# Designing against peptide deformylase: a helix face and a strand edge

Target, bacterial peptide deformylase (possibly one domain of it): MRFLNILEYPDIKLRIKAKPLSSNEVPENIPLIKDLAYTMYKADGVGLAATQVGEDKRIIVIDISRKTDKDKIFSLDEGNILNANKDLIVAINPEIISKEGKTVYEEGCLSIPKFNADIERASEIKVRALDLSGKEIIVEAQGLLGIVFQHEIDHLDGILFIDKASPLKRSLYNAALKKSKVKKQEKDVSYTS

Starting binder, a 63-residue minibinder: QEKSNKDAEEFALTYLSRELEKLYLLMQRPDISDEQKERIWERYERVNDIYEAARKEFGGVDI

A model of the two together, with the target as the first chain:
Amino acid sequence: MRFLNILEYPDIKLRIKAKPLSSNEVPENIPLIKDLAYTMYKADGVGLAATQVGEDKRIIVIDISRKTDKDKIFSLDEGNILNANKDLIVAINPEIISKEGKTVYEEGCLSIPKFNADIERASEIKVRALDLSGKEIIVEAQGLLGIVFQHEIDHLDGILFIDKASPLKRSLYNAALKKSKVKKQEKDVSYTS
Amino acid sequence: QEKSNKDAEEFALTYLSRELEKLYLLMQRPDISDEQKERIWERYERVNDIYEAARKEFGGVDI
Repeated sequence: MRFLNILEYPDIKLRIKAKPLSSNEVPENIPLIKDLAYTMYKADGVGLAATQVGEDKRIIVIDISRKTDKDKIFSLDEGNILNANKDLIVAINPEIISKEGKTVYEEGCLSIPKFNADIERASEIKVRALDLSGKEIIVEAQGLLGIVFQHEIDHLDGILFIDKASPLKRSLYNAALKKSKVKKQEKDVSYTS
Repeated sequence: QEKSNKDAEEFALTYLSRELEKLYLLMQRPDISDEQKERIWERYERVNDIYEAARKEFGGVDI
């Protein structure tokens, strides 16, 4: 079980559209699911999609419990990571089958460091997915859980929340990234002169 | 008391967010020099670091 490399915007690999799994492919992907959960917990995230670590599989992991209990301790050993964390949700082939209402939440993402933006989402959703046994489940999600599901499912389609942010916020971030790259190049040249 | 803490946190984040917007608009003014733009960008980066630290301290999460 290992910490996976989280891809960062504007890496083109974040734009891949993930492929669904058949239910009989779930057992062979348990190691990846453990790595995803471990990576999410170690990075202090509440969600992670497989495409964020360069895997083109429709798998997401979610645990929002630290939002309401900031001192929460997670089980991070390989034998227990998937079954001892009672609020961990593993969703395979997640699909939103209903949306209702609207809400605005200031989102952040492990793949877009230091970027936050108000994003409009459905306030209530139903998600159909496979669980760890390959069995179909339906999750009714609202509040932060509903927001996280929509955010993570977008990742599986190569959609990033920066795409939905205001043009002003997006332009500001892109300008800051370009400026940081220029400063790094100037530092690398200056000590060689 | 819990409500009072939430109001203070919202005020701080709103203040910092407005400061970031002001700095961005200043950088777009046609009457400032490239040196002035550079100084404004440096301030923007410092304010953004403060904003991120405050958001995380006030229970902000990455999704």

## The site

Peptide deformylase removes the formyl group from the first methionine of newly made bacterial proteins. The binder covers two neighboring surfaces of it. One is a target helix where L168, L172, A175 and A176 form a greasy strip edged by the lysines K179 and K183. The other is a strand edge and its loops: V46, E106, E107, G108, C109, L110, K114 and N116.

In the starting model, Y24 on the binder's helix 1 and W41 and Y44 on its helix 2 cover the greasy strip. E38, E45 and D49 form salt bridges with the target's K179, K183 and K114. Further along helix 2, Y51 hydrogen-bonds to E106 and R55 to N116. The C-terminal loop, G59 to I63, runs along the strand edge, and I63 ends against E107, V148 and H151.

Everything here is computed, not measured: both the structures and the effect of each change come from a structure prediction model and its confidence in the interface. Each step is judged against the parent, the best design so far.

## Helix 2 and the C-terminal loop

Step 1 makes three changes, E42L/R55L/G59H, two on helix 2 and one in the loop. The combination is disfavored by the calculation, and the parent stays. In the parent, R55 hydrogen-bonds to the target's N116, G59 bonds to K67 through its backbone, and E42 holds no lasting contact. The variant's placement is unreliable, so its new contacts are unknown. One likely cost is that leucine at 55 cannot hydrogen-bond to N116 through its side chain.

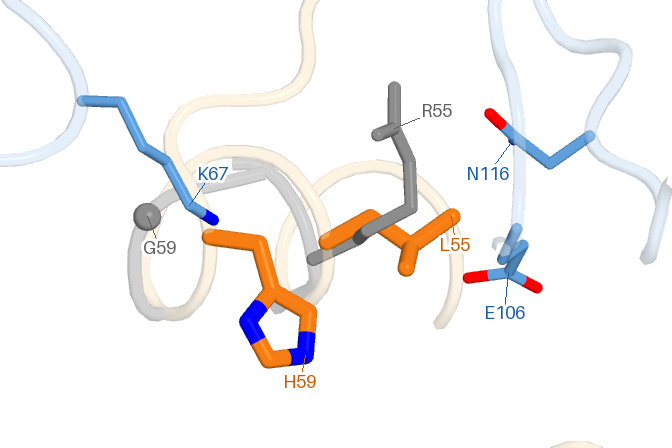
R55L and G59H laid onto the earlier design's pose, with the old side chains gray, the new ones orange and the target's K67, E106 and N116 blue. Here and below, any dashes link polar atoms that lie close in one sampled model; the text follows the consensus of the predictions, so the two can differ.

Step 2 pairs Y44M on helix 2 with I63H at the C-terminus. It is inferior to the parent by the score and is dropped. Y44 lies against the target's L172, while I63 sits among E107, V148 and H151 and pairs backbone to backbone with G108. The model does not settle on a pose for the pair. Histidine is more polar than isoleucine, which probably suits the contact with V148 less well, though Y44M may share the blame.

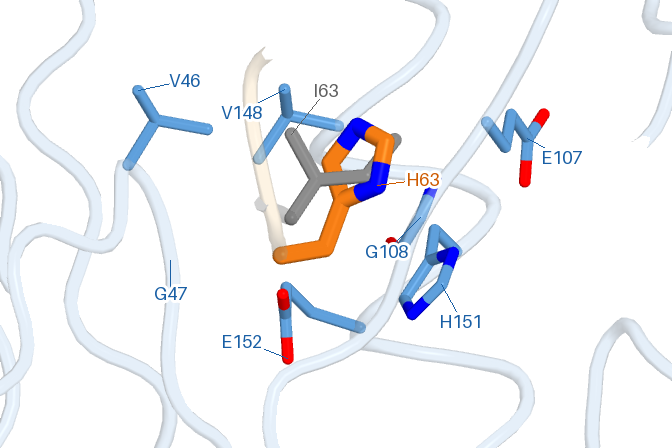
I63H beside the target's V46, G47, E107, G108, V148, H151 and E152.

Step 3 joins Y24Q on helix 1 to I63E. The pair is predicted to diminish binding, so the parent is kept. Y24 rests on the target's L168 and L172, and I63 has the neighbors just described. Where the new side chains go is uncertain. Glutamate would bring a negative charge close to the target's own E107, a plausible penalty, but the effect of Y24Q cannot be separated from it.

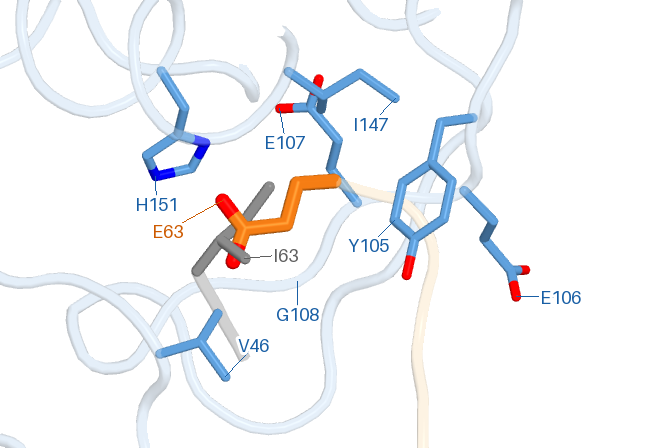
I63E laid onto the earlier design's pose, near the target's V46, Y105, E106, E107, G108, I147 and H151.

Step 4 combines Y24H, Y51F and I63M. The score barely moves, and the parent is retained. Phenylalanine lacks the hydroxyl group with which Y51 could hydrogen-bond to E106, yet no overall loss appears. With no dependable pose for the variant, the contacts cannot say whether gains and losses cancel.

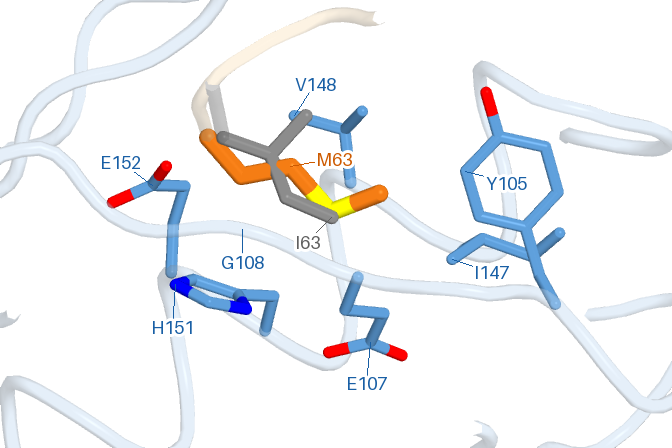
I63M with the target's Y105, E107, G108, I147, V148, H151 and E152.

## Around N116 and the loop

Step 5 is a single change, R55F, near the end of helix 2. It is favored by the calculation and becomes the new parent. R55 had a hydrogen bond and side-chain contact with the target's N116; F55 gives up that bond and lies against both E106 and N116. Nearby, E52 loses its hydrogen bond to N116, while the side chain of D62 gains one to the backbone of C109. The likely benefit is the broad contact surface of the aromatic ring.

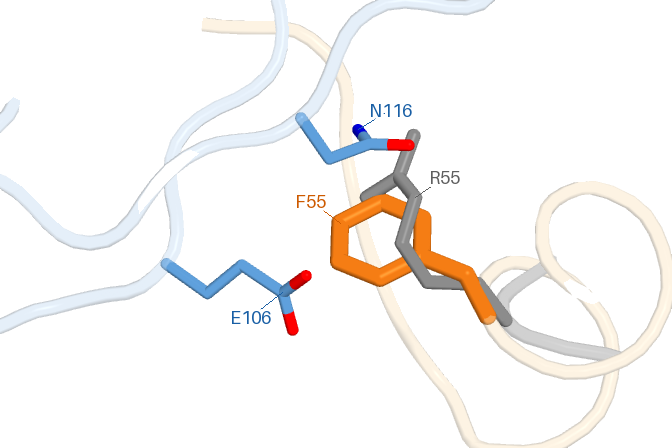
R55F beside the target's E106 and N116.

Step 6 changes three residues of this parent: E52A, F55G and I63E. The result is strongly disfavored by the calculation, and the parent stands. E52 made only slight contact with K114 and N116, whereas F55 covered E106 and N116, and I63 touched Y105, E107, V148 and H151. The variant has no reliable pose. Losing the ring at 55 and adding charge at 63 could both hurt, and this step cannot apportion the damage.

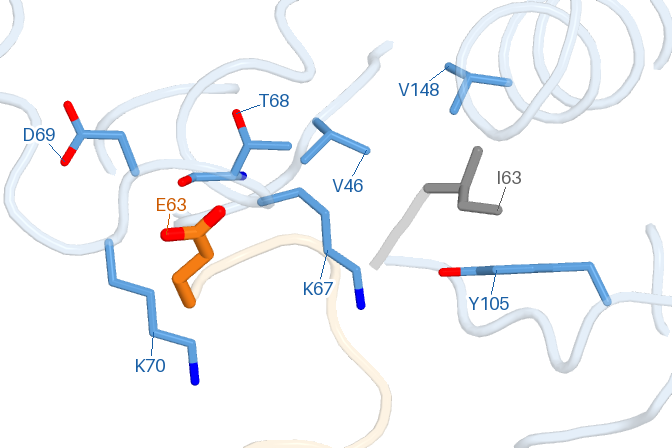
I63E laid onto the earlier design's pose, near the target's V46, K67, T68, D69, K70, Y105 and V148.

Step 7 pairs M27E on helix 1 with F55K. It is inferior by the score, and the parent is kept. M27 only grazes the target's L172, while F55 rests on E106 and N116. Lysine could in principle attract E106, but it lacks the flat aromatic surface, which may be the larger loss. The model gives no firm placement to test this.

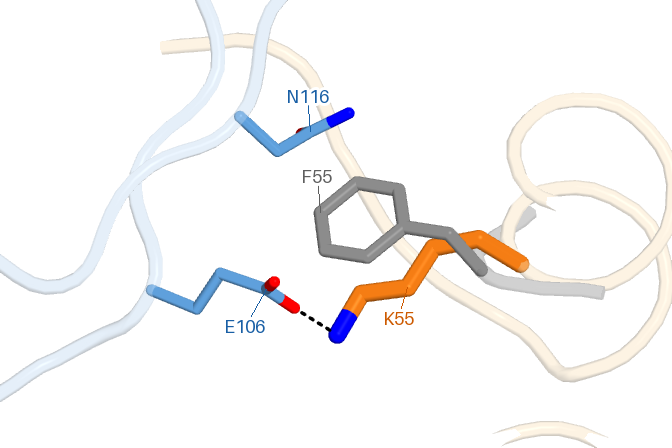
F55K beside the target's E106 and N116.

Step 8 brings together E38A, Y44G and G59A. Binding is predicted to diminish greatly, and the design is set aside. In the parent, E38 forms a salt bridge with K179, Y44 covers L172, and the backbone of G59 bonds to K67. Alanine and glycine cannot replace the charge or the ring, a probable reason for the drop, though the three effects stay mixed and the pose is uncertain.

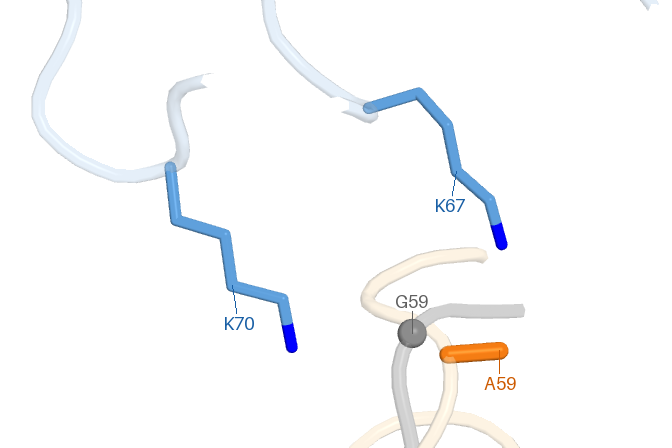
G59A laid onto the earlier design's pose, near the target's K67 and K70.

## The strand edge and the greasy strip

Step 9 makes two changes, Y51A and D62N. The score is essentially level with the parent, which is retained. A51 loses tyrosine's contacts with E106 and N116, while E52 regains a hydrogen bond to N116. N62 keeps its backbone pairing with V46 and its side-chain bond to the backbone of C109, but no longer touches G108. Asparagine is close to aspartate in size and also polar, which may be why those bonds survive.

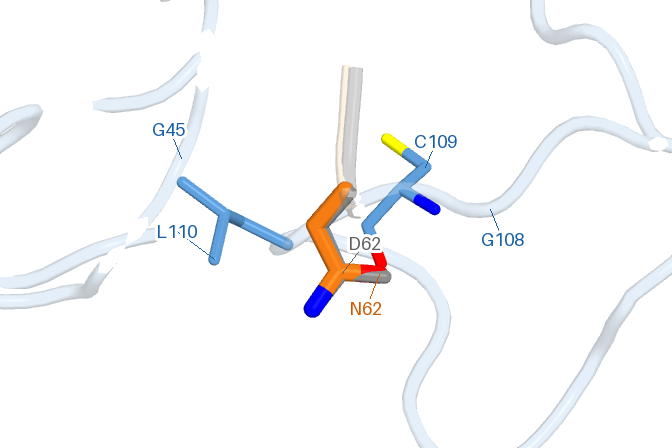
D62N with the target's G45, G108, C109 and L110.

Step 10 tests F55G alone. It is strongly disfavored by the calculation, so F55 stays. Here the loss belongs to one position: the phenylalanine that covered E106 and N116 is gone, and the model no longer places the binder reliably. Glycine has no side chain to fill the space, the simplest explanation.

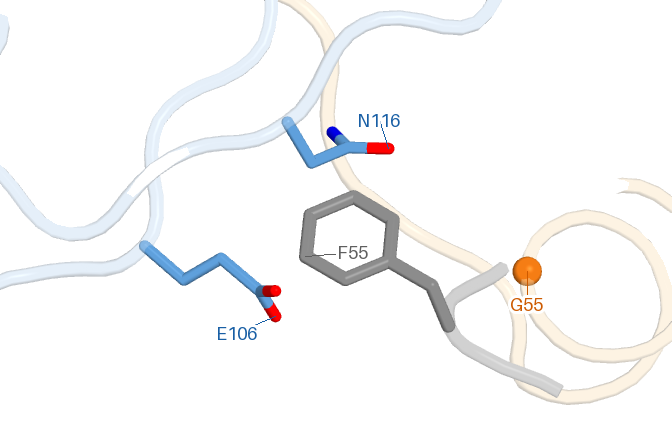
F55G beside the target's E106 and N116.

Step 11 combines W41F and F55N on helix 2 with V61I in the loop. It is far inferior by the score, and the parent is kept. W41 spans the target's L172, A175, A176 and K179; F55 covers E106 and N116; V61 touches V46 and K67. Asparagine is small and polar where a ring had been, a likely contributor, but the changes are not separated and the new pose is unclear.

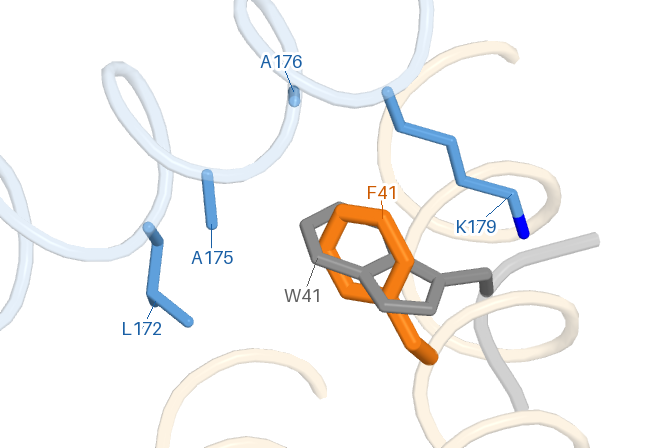
W41F beside the target's L172, A175, A176 and K179.

Step 12 pairs W41E with F55K. Predicted binding falls sharply, and the parent remains. A glutamate at 41 might be expected to attract the target's K179, yet any such gain does not rescue the design. Both changes replace an aromatic ring with a charged chain, which probably leaves greasy surface poorly covered. No dependable pose shows what replaces those contacts.

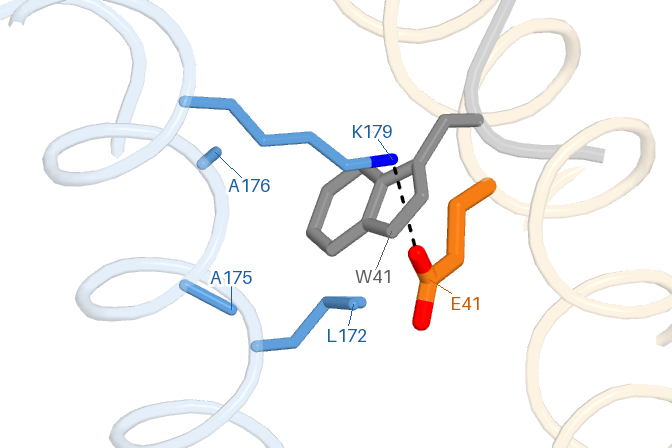
W41E beside the target's L172, A175, A176 and K179.

Step 13 gathers K56M, G59A and I63V. The set is heavily disfavored by the calculation and goes no further. K56 has no lasting contact with the target, so its part is unexplained. G59 bonds to K67 through its backbone, and I63 reaches Y105, E107, V148 and H151. Valine is shorter than isoleucine and may fill that space less well, but the pose is uncertain and G59A is a confounder.

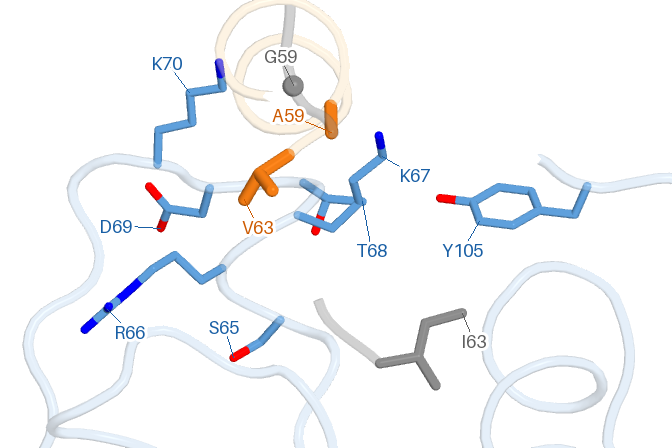
I63V and G59A laid onto the earlier design's pose, near the target's S65, R66, K67, T68, D69, K70 and Y105.

## From helix 1 to E106 and the C-terminus

Step 14 is E57R, near the end of helix 2. It leaves the score about where it was, and the parent is retained. Neither side chain holds a lasting contact with the target, which fits the flat result. The G59 backbone bond to K67 disappears in this model, which suggests that this bond counts for little by itself.

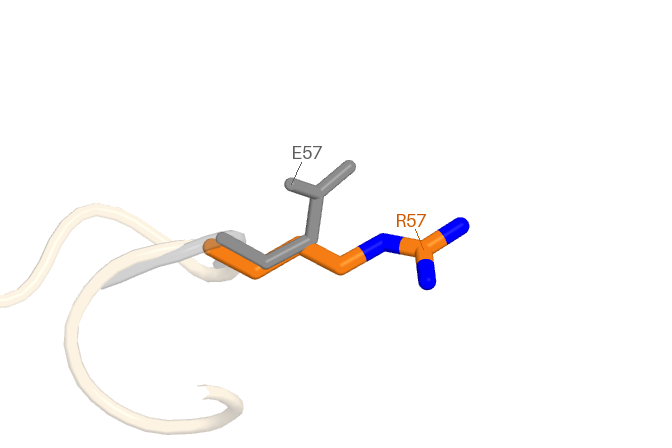
E57R, with no target residue close enough to be drawn.

Step 15 joins Y24F on helix 1 to Y51R on helix 2. The pair is predicted to boost binding by a large margin and becomes the parent. F24 keeps tyrosine's contacts with L168 and L172 and adds S171. R51 exchanges a hydrogen bond to E106 for a salt bridge, despite lying near the like-charged K169. Opposite charges at E106 are a reasonable explanation, but the two changes are never tested apart.

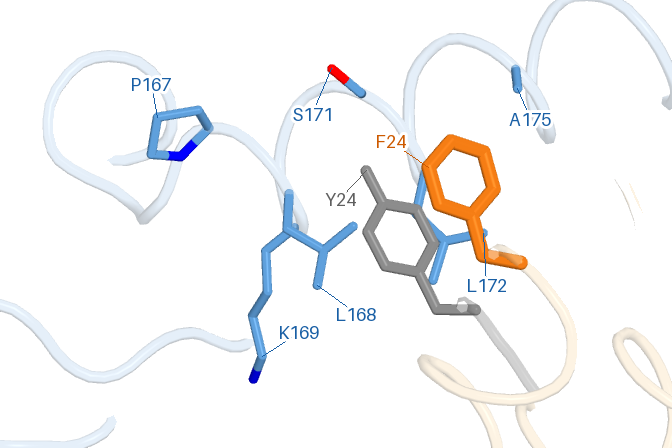
Y24F with the target's P167, L168, K169, S171, L172 and A175.

Step 16 makes three changes: R39E and E42D on helix 2, and I63M at the C-terminus. Together they are favored by the calculation and are carried forward. D42 gains a salt bridge with the target's K183, while position 39 touches nothing before or after. M63 gives up V46 but reaches Y105 and I147, keeping E107, V148 and H151. Methionine's long, flexible, greasy chain may suit this pocket, though the credit remains shared.

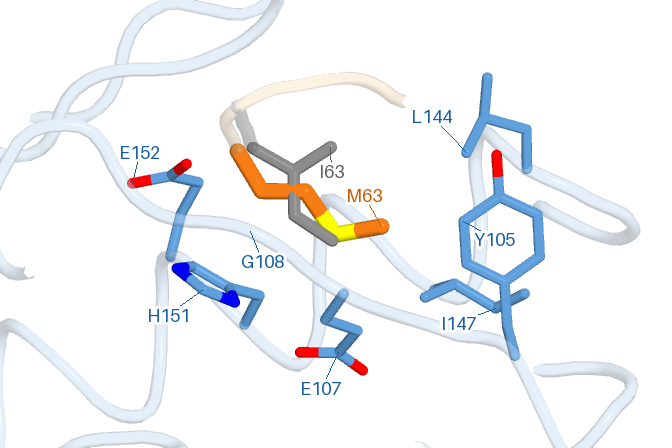
I63M with the target's Y105, E107, G108, L144, I147, H151 and E152.

## W41 and D62

Step 17 combines E10K on helix 1, W41F on helix 2 and D62E in the loop. It is disfavored by the calculation, and the parent stays. Position 10 touches no target residue in either model. F41 loses A175, and E62 keeps its hydrogen bonds but loses contact with G108 and C109. The G59 backbone bond moves from K67 to R66, and V61 loses its backbone pairing with G108. Glutamate's extra length may disturb the loop, but W41F is a confounder.

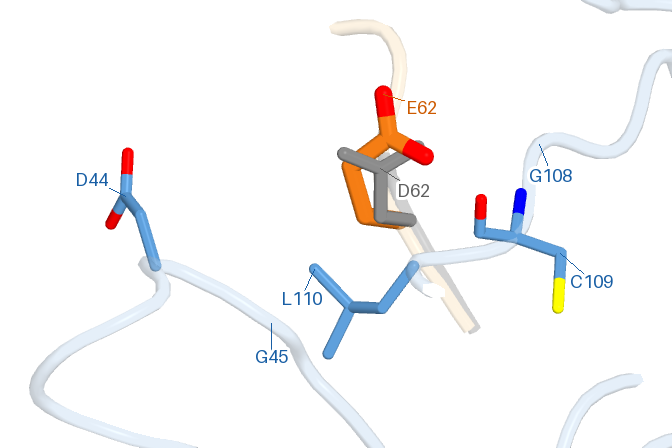
D62E with the target's D44, G45, G108, C109 and L110.

Step 18 makes W41F alone. It is inferior by the score, and W41 is kept. F41 still touches A176 and K179 and gains K183, but loses A175. Its neighbors shift as well: F24 gains A175 but loses L168 and S171, and Y44 loses L172. Phenylalanine is smaller than tryptophan, so it probably fills the groove less completely.

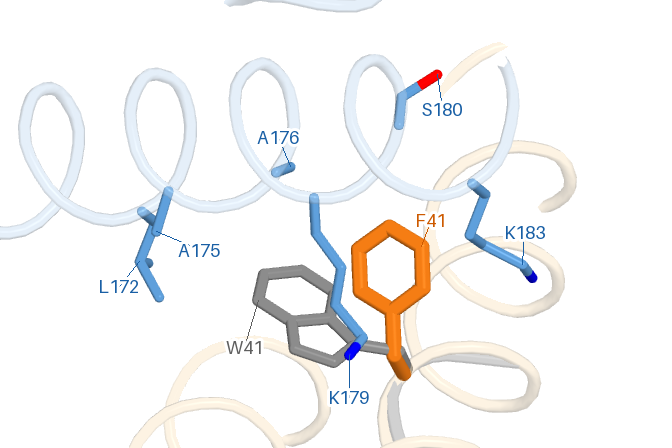
W41F beside the target's L172, A175, A176, K179, S180 and K183.

The best design is therefore the parent from step 16, which differs from the start by Y24F, R39E, E42D, Y51R, R55F and I63M and is predicted to bind far better.

Final binder: QEKSNKDAEEFALTYLSRELEKLFLLMQRPDISDEQKEEIWDRYERVNDIREAAFKEFGGVDM

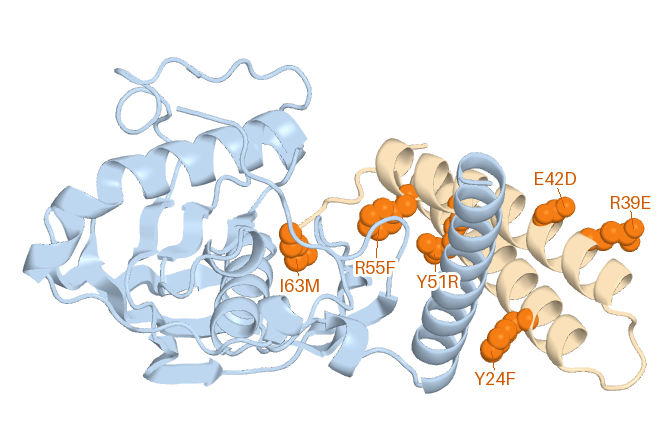
The whole final complex, with the target pale blue, the binder pale orange and the side chains that differ from the start shown as orange spheres.

## What this target wants from a binder

On the greasy strip, the predictions favor large aromatics. W41 has the clearest support, since phenylalanine alone is worse there. Phenylalanine at 24 belongs to a strongly favored pair, and Y44 appears only in losing combinations when changed. Around the strip, acidic residues suit the lysines: E38 and D42 face K179 and K183, and D49 faces K114, although none of these was tested alone.

Near N116, position 55 wants phenylalanine: it improves on arginine, and glycine alone is far worse. Leucine, lysine and asparagine also fail there, but always in company. At 51, arginine opposite E106 looks promising, while the mild results with phenylalanine and alanine suggest that the original tyrosine was not essential.

At the C-terminus, position 63 wants a greasy side chain long enough to reach V148 and H151. Methionine appears in one neutral and one favored combination; histidine, glutamate and valine appear only in disfavored ones. Aspartate at 62 is a sound choice, with asparagine perhaps tolerated. The predictions advise against shrinking or charging the aromatic positions 41 and 55, and against placing acid at 63 beside E107. Changes at G59 also carry risk, though their own effect was never isolated.